# Editing an antibody Fv against a phosphopantetheine-binding protein

The target is a phosphopantetheine-binding protein from Candidatus Rokubacteria bacterium, or possibly one domain of it.

Target sequence: MNDVSREVYRIVGETLRVPPGELRPDLPIRAIPNAESIKMLTVILKVEKQFDVEIPDEATFGIETVGQFDELVQMLAAERAAANAR

Starting antibody: VH: QVQLVQSGAEVKKPGASVKVSCETSGYTFTDYDISWVRQAPGHGLEWMGWIFTENGGTNYAQKLQGRVTMTTDTSTSTAYMELRSLRSDDTAVYYCARLLDYQSPDAYWGQGTLVTVSS VL: DIQMTQSPSSVSASVGDRVTITCRASQGISDYLAWFQHKPGKAPKLLIYADGKLQSGVPSRFSGSGSGTDFTLTISSLQPEDFATYYCQQYYSLPYTFGQGTRLEIK

Predicted structure:
């Protein structure tokens, strides 16, 4: 697990109050009791601040698991890093 | 000072229900989840579940699923645990507890409530 | 479910003794392990959590070590107030589970 993924999982687990052992890539977001709209917005805002990225609403369509959300964030963070190296 | 103060001892018959209250003070109630843990006489501690105080979401131990309901009243900073269809092996001291911090163990405990289920 | 097995079930010891209690998880739990002290008629008291972090107000004679599956609670010099039952708890995965307890008795 790379540093970006480690931070994404930490933010998700802390914000949604998910125990460490339950926070697997295949965990459905709908199965998380605290994963309501306001809490998910908080997750998104914390991730955006942590990695200096923007997560457009449409990018979250079709994301069903914590691992898929992590993959989205990794992609955006890599694009941001590439842009900054220019 | 974080305090959790529970309701008093109860005596119940098999088949009845019990509702234990846990009034909190000394912190912002919705910032931390409440756990419920029980101990039957001569036995160890058993985790019963959590309630997420901010939104009322719950996680129950599978053994108790269908018989337990955990609720909160944010206006009084109070958590409740109701156990239905009581059996004699539900006789125990019931504790509410608050986490130390996120993804941390329970650090602040109520004084315990003895529930006796006798035929 | 993750089973937590404590050893020994009971210990007879004298004031001033060094006591060790072990706890083994049925699968890896990283450092998500806590130690509690429990006296009759009182609530459990958190002593140690995570990678041996001492809870506020707990005397430094208590220490914890281990990671993964094997964990140890050590009391370096036993005091009269330390006679109690000690429980480990994993808080890694639901349901959270406790060891069966270790009773520490006066010799």
């Amino acid at each position: 697990m790379n540093d970006v993924s480690r931070e994404v999982y930490r933010i998700v687990g802390e914000t949604l109050r998910v125990p460490p052992g339950e926070l697997r890539p295949d965990l459905p977001i709908r199965a998380i009791p605290n994963a309501e709209s306001i809490k998910m917005l908080t997750v998104i805002l914390k991730v955006e601040k942590q990695f200096d990225v923007e997560i457009p609403d449409e990018a979250t369509f079709g994301i069903e698991t914590v691992g898929q959300f992590d993959e989205l964030v990794q992609m955006l963070a890599a694009e941001r890093a590439a842009a900054n190296a220019r | 000072q974080v305090q959790l103060v529970q309701s008093g001892a109860e005596v119940k018959k098999p088949g009845a229900s019990v509702k234990v209250s846990c009034e909190t003070s000394g912190y912002t109630f919705t910032d931390y989840d409440i756990s419920w843990v029980r101990q039957a006489p001569g036995h160890g501690l058993e985790w019963m579940g959590w309630i997420f105080t901010e939104n009322g979401g719950t996680n129950y131990a599978q053994k108790l699923q269908g018989r337990v309901t955990m609720t909160t009243d944010t206006s009084t900073s109070t958590a409740y645990m109701e156990l239905r269809s009581l059996r004699s092996d539900d006789t125990a001291v019931y504790y509410c507890a608050r986490l130390l911090d996120y993804q941390s163990p329970d650090a602040y405990w109520g004084q315990g409530t003895l529930v006796t289920v006798s035929s | 479910d993750i089973q937590m097995t404590q050893s020994p079930s009971s210990v007879s010891a004298s004031v001033g003794d060094r006591v060790t209690i072990t706890c083994r998880a049925s699968q890896g739990i990283s450092d998500y392990l806590a130690w509690f002290q429990h006296k009759p008629g009182k609530a459990p008291k958190l002593l140690i959590y995570a990678d041996g972090k001492l809870q506020s107000g707990v005397p430094s004679r208590f220490s914890g070590s281990g990671s993964g599956t094997d964990f140890t609670l050590t009391i370096s010099s036993l005091q009269p107030e330390d006679f109690a039952t000690y429980y480990c708890q994993q808080y890694y995965s639901l349901p959270y589970t406790f060891g069966q307890g270790t009773r520490l008795e006066i010799k």

Antibody residues are marked VH or VL and numbered sequentially along each chain. At the start, VH D33, W50, F52 and Y102 surround target R17, with VH D33 forming a salt bridge. VH E54 pairs with target K39, while VL Y32, Y92, L94 and Y96 cover the target stretch from P19 to E22.

All structures here are computed, so read every change in binding as a prediction rather than a measurement. Each step edits the incumbent, the best design so far.

## Step 1: VH N55L / VL Y92H

Is predicted binding gained or reduced with VH N55L / VL Y92H?

Result: Neither; it is about the same. VH L55 trades a hydrogen bond to target N34 for packing against target K39. VL H92 loses contact with target P20 but keeps the backbone hydrogen bond to target G21, which needs no particular side chain. The incumbent stays.

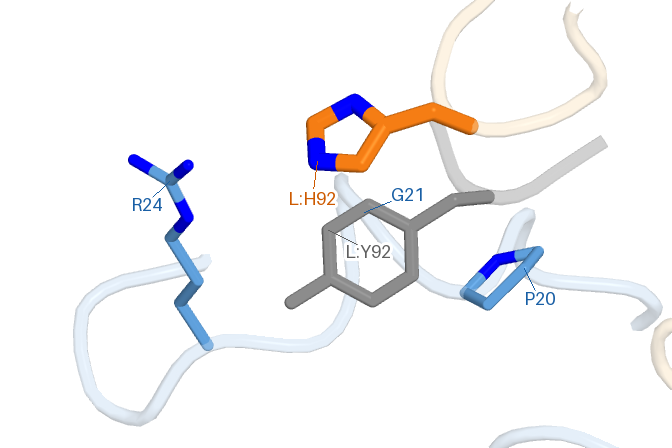
VL Y92H beside target P20, G21 and R24, with the old side chain gray, the new one orange and target residues blue. Dashes in these pictures mark polar contacts in a single prediction; only those that persist from model to model count as bonds in the text.

## Step 2: VL S93W / VL L94A

Is the VL S93W / VL L94A variant predicted to gain or lose affinity?

Result: It loses a great deal and is dropped. In the incumbent, VL S93 only grazes the target, while VL L94 rests on target P19. The variant cannot be placed reliably, so blaming the added bulk or the lost packing is conjecture.

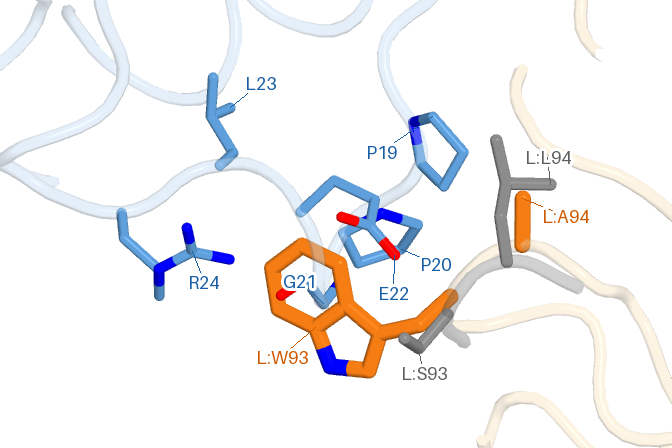
VL S93W / VL L94A laid onto the earlier pose, near target P19 to R24.

## Step 3: VL S93R / VL L94N

Is VL S93R / VL L94N expected to bind more tightly than the incumbent?

Result: No, about as tightly. VL R93 hydrogen-bonds to the target G21 backbone and packs against target G21 and E22, but approaches the like-charged target R24. VL N94 keeps its backbone bond to target E22 and gives up target P19. Gains and losses seem to cancel, and neither edit is kept.

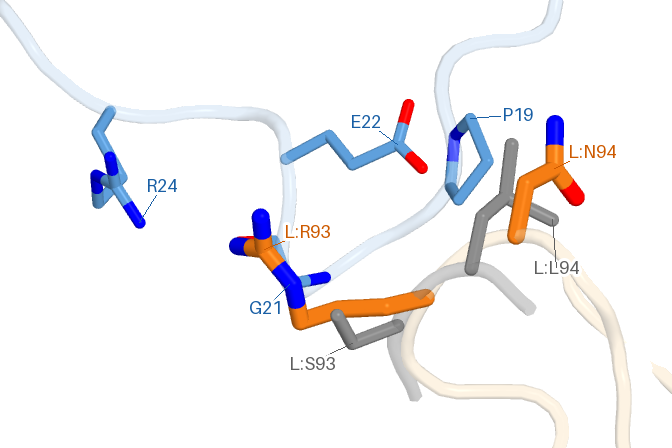
VL S93R / VL L94N with target P19, G21, E22 and R24.

## Step 4: VH F52Y / VL Y91W

Does VH F52Y / VL Y91W reduce modelled affinity?

Result: No, it leaves it roughly as is. VH Y52 lies against target R17 and N34, as phenylalanine does. VL W91 makes fuller contact with target P20, and VH Q103 reaches target G13, yet the extra packing brings no evident benefit. The incumbent stands.

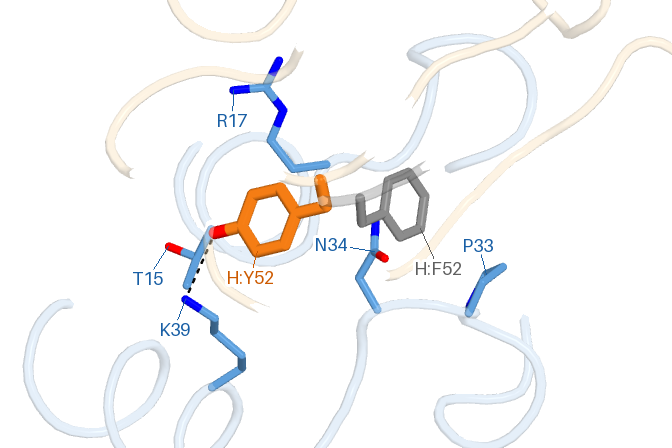
VH F52Y near target R17, P33 and N34.

## Step 5: VL Y32E / VL Y92F

Is computed binding gained or reduced with VL Y32E / VL Y92F?

Result: Greatly reduced, and the pair is discarded. Both original tyrosines touch target P20, and no dependable bound structure emerges for the variant. A charged glutamate may be a poor partner for proline's nonpolar ring, though this step does not separate the edits.

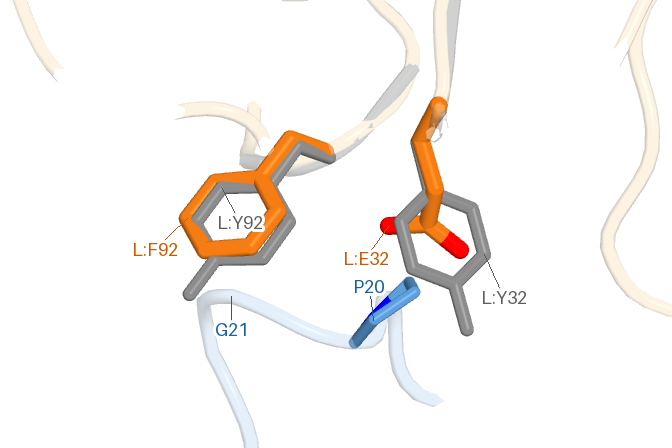
VL Y32E / VL Y92F laid onto the earlier pose, beside target P20 and G21.

## Step 6: VH W50Q / VL L94K

Does the VH W50Q / VL L94K variant gain or lose predicted affinity?

Result: It loses heavily, so the incumbent remains. VH W50 spans target R17 and P19, and VL L94 also covers that proline. Making both polar plausibly strips away its hydrophobic cover, but the variant's placement is too uncertain to confirm this.

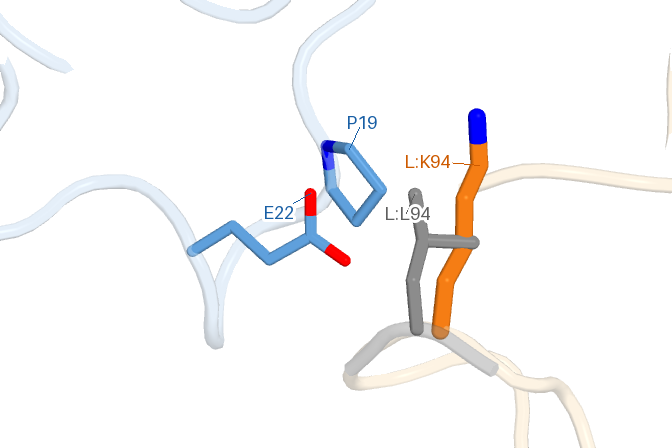
VL L94K with target P19 and E22.

## Step 7: VL Y92F / VL L94W

Is VL Y92F / VL L94W predicted to bind more tightly than the incumbent?

Result: Yes, more tightly, and it becomes the incumbent. In CDR-L3, VL F92 preserves the tyrosine's contacts with target P20 and G21. VL W94 keeps leucine's contacts and adds packing against target E22, so its broad ring is the likelier contributor. Elsewhere, VH E54 gains a salt bridge to target R17 and VH N55 engages target P33, while VH D33 loses its packing against the arginine.

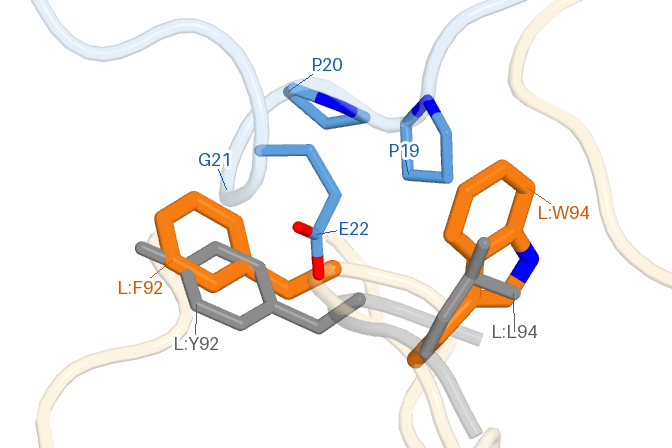
VL Y92F / VL L94W along target P19 to E22.

## Step 8: VH Q103F / VL W94L

Does VH Q103F / VL W94L reduce computed affinity?

Result: Yes, sharply, and neither edit is kept. VH F103 touches target G13 and R17 through P20, but its ring cannot make glutamine's hydrogen bond to the target V18 backbone. VL L94 lets go of target E22, and backbone bonds from VH T30 and D31 to target R17 disappear. Wider nonpolar contact apparently fails to repay these losses.

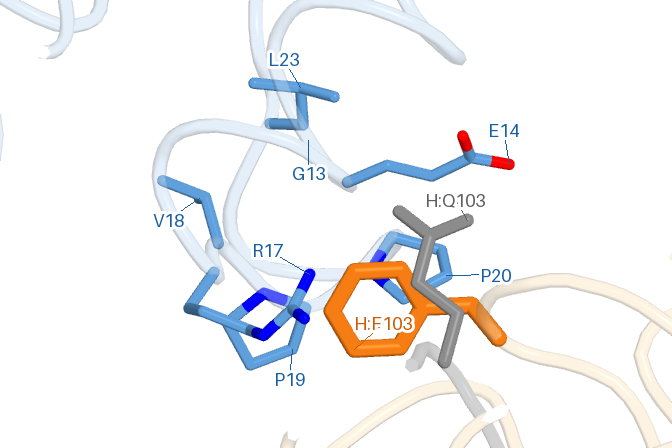
VH Q103F among target G13 and R17 to P20.

## Step 9: VL Y32L / VL Y96F

Is modelled binding gained or reduced with VL Y32L / VL Y96F?

Result: Gained, and both edits carry forward. VL L32 still meets target P20, and VL F96 still meets target P19, so the contacts do not explain the gain. Side chains without a hydroxyl may simply suit these proline rings better.

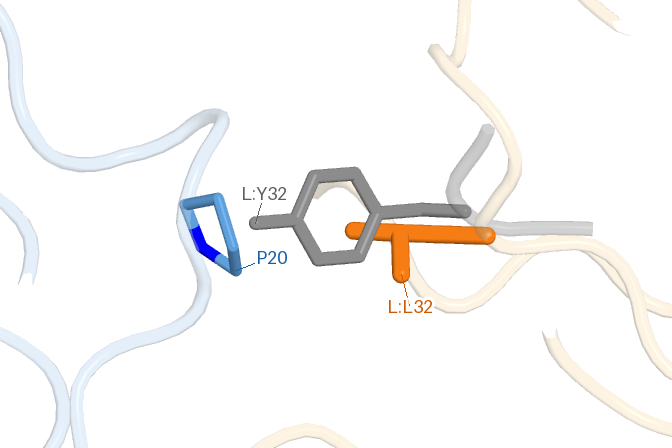
VL Y32L beside target P20.

## Step 10: VH Y102W / VL F92D

Is the VH Y102W / VL F92D variant expected to gain or lose affinity?

Result: It loses substantially and is set aside. In the incumbent, VH Y102 leans on target R17, and VL F92 on target P20 and G21. The variant yields no trustworthy arrangement, but a carboxylate facing proline is a reasonable suspect, echoing step 5.

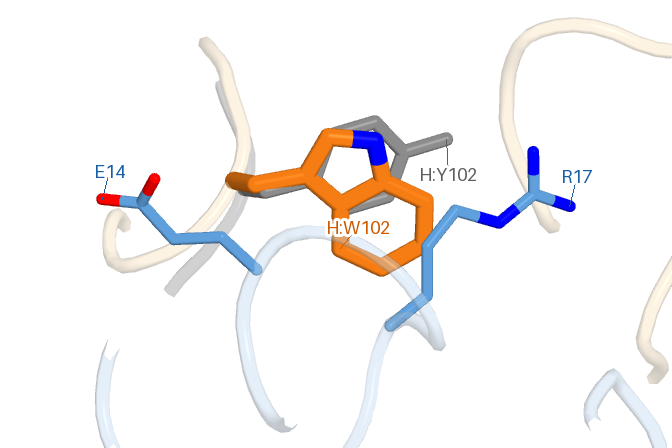
VH Y102W laid onto the earlier pose, near target E14 and R17.

## Step 11: VH F52L / VH Y102K

Is VH F52L / VH Y102K predicted to bind more tightly than the incumbent?

Result: No, less tightly, so the incumbent holds. The smaller VH L52 loses target N34. VH K102 replaces packing against target R17 with a nearby positive charge, and the VH E54 salt bridge to that arginine goes. Repulsion and reduced packing probably both contribute.

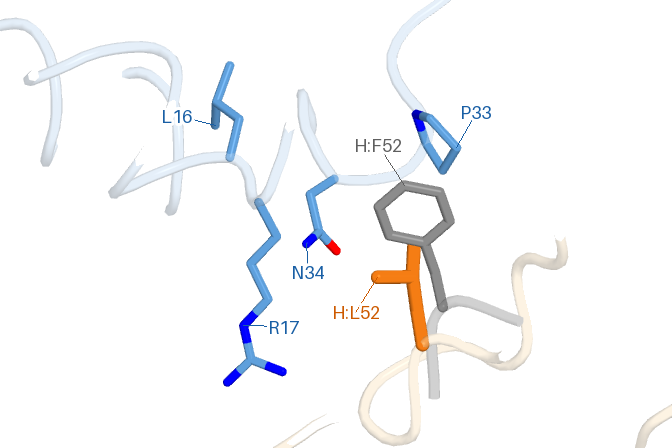
VH F52L with target L16, R17, P33 and N34.

## Step 12: VH F52Y / VL Y91F

Does VH F52Y / VL Y91F reduce predicted affinity?

Result: No, it stays about level. VH Y52 adds a hydrogen bond to the target R17 backbone but loses target N34, perhaps an even trade. VL 91 only brushes the target with either ring. The incumbent is unchanged.

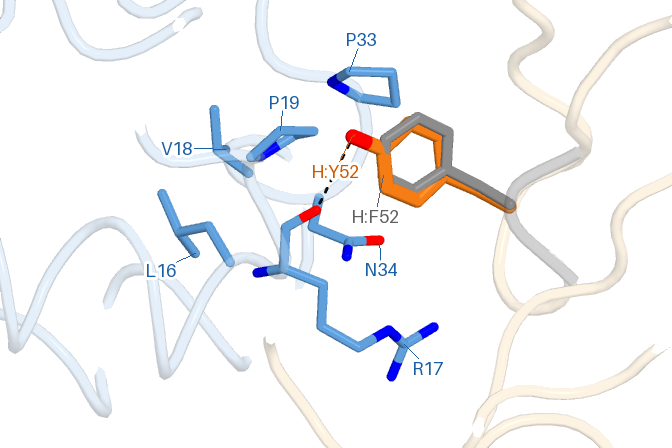
VH F52Y beside target L16 to P19, P33 and N34.

## Step 13: VH Y32L / VL F96H

Is computed binding gained or reduced with VH Y32L / VL F96H?

Result: Reduced by a wide margin, and the edits are dropped. VH 32 stays marginal to target R17, whereas VL H96 nearly loses target P19, and VH N55 stops packing against target P33. The more polar histidine beside the proline looks the likelier cause.

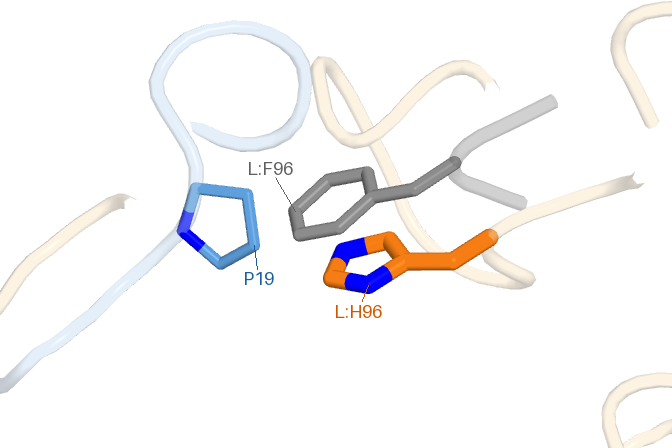
VL F96H beside target P19.

## Step 14: VH N55S / VH Y102F / VL F92Y / VL W94L

Does this variant gain or lose modelled affinity?

Result: It loses a lot and is not kept. VH S55 bonds to target N34 but no longer reaches target P33. VH F102 touches target E14 as well as R17, yet the arginine loses its links to VH T30 and E54. VL Y92 keeps its contacts, while VL L94 misses target P19. Undoing step 7 may account for part of the fall.

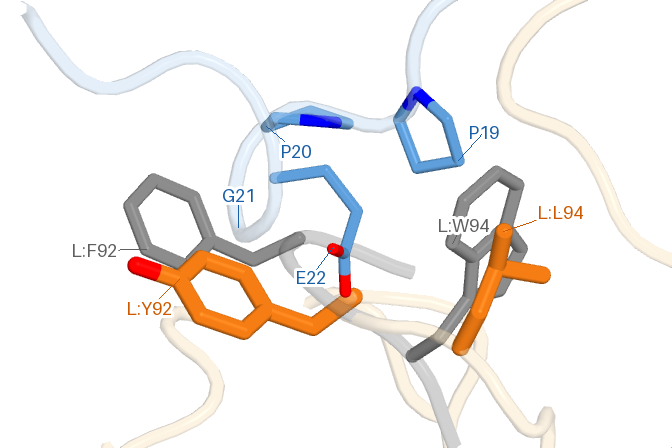
VL F92Y / VL W94L along target P19 to E22.

## Step 15: VH Y32E / VH Y102P / VL Y91F / VL S93V

Is this variant expected to bind more tightly than the incumbent?

Result: No, far less tightly, so the incumbent stays. VH P102 shifts from target R17 to P20, and neighbouring VH Q103 exchanges target V18 and P20 for E14. VH E32 has no steady contact, VL F91 remains peripheral, and VL V93 adds target E22. Proline may distort CDR-H3, though no edit is isolated.

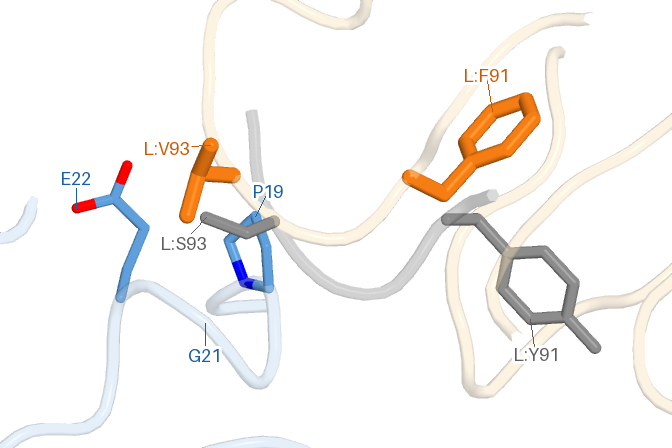
VL Y91F / VL S93V near target P19, G21 and E22.

## Step 16: VH Y32N / VH F52Y / VH Y102W / VL Y91F

Do these edits reduce predicted affinity?

Result: No, they raise it, and all are kept. VH Y52 bonds to the target R17 backbone while retaining packing against target R17, P33 and N34. VH W102 moves from target R17 to P20, where a large aromatic face should suit proline. VH N32 and VL F91 make little or no contact, and the hydrogen bonds from VH T30 and Q103 to the target are lost. Since VH F52Y / VL Y91F is neutral in step 12, the gain appears to require VH Y102W, VH Y32N or both.

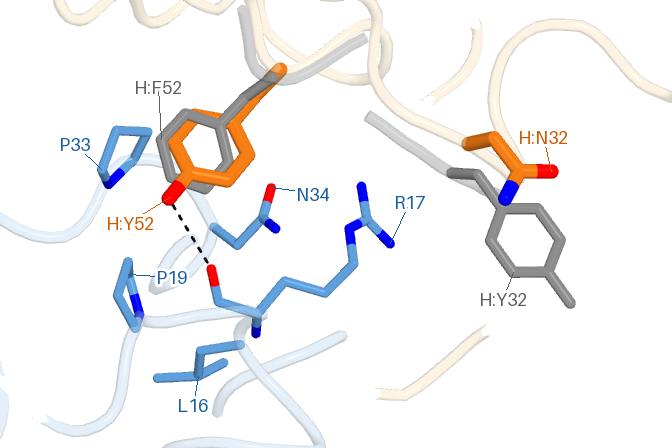
VH Y32N / VH F52Y near target R17, P33 and N34.

## What this target wants from a binder

The best design combines steps 7, 9 and 16. It is predicted to bind far better than the start, with moderate confidence in its modelled interface.

Final sequence: VH: QVQLVQSGAEVKKPGASVKVSCETSGYTFTDNDISWVRQAPGHGLEWMGWIYTENGGTNYAQKLQGRVTMTTDTSTSTAYMELRSLRSDDTAVYYCARLLDWQSPDAYWGQGTLVTVSS VL: DIQMTQSPSSVSASVGDRVTITCRASQGISDLLAWFQHKPGKAPKLLIYADGKLQSGVPSRFSGSGSGTDFTLTISSLQPEDFATYYCQQFFSWPFTFGQGTRLEIK

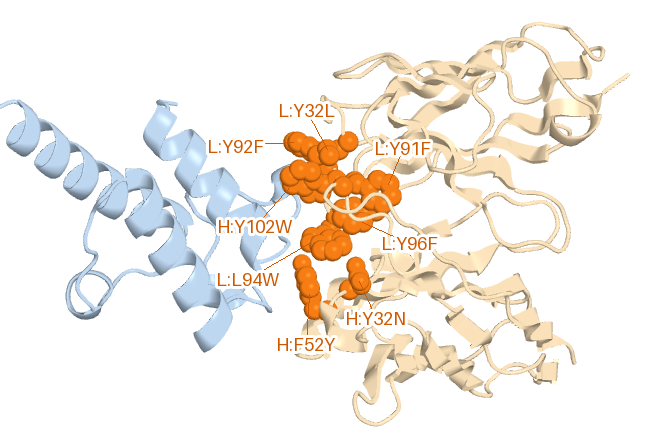
The whole final complex, with the target pale blue, the binder pale orange and side chains that differ from the start as orange spheres.

The predictions favor nonpolar cover for the target's adjacent prolines: VL W94 and F96 on target P19, and VL L32, VL F92 and VH W102 on target P20. Backbone hydrogen bonds from VL 92 and 94 to target G21 and E22 secure the edge of this patch.

Around target R17, they favor an acid at VH 33 and an aromatic ring at VH 52, with VH W50 retained. Nearby, VH E54 pairs with target K39, and the VH N55 amide serves target P33 and N34.

They disfavor variants with acids at VL 32 or 92, histidine at VL 96, lysine or proline at VH 102, or a return from tryptophan to leucine at VL 94. Because every step combines edits, these single-position preferences remain inferences.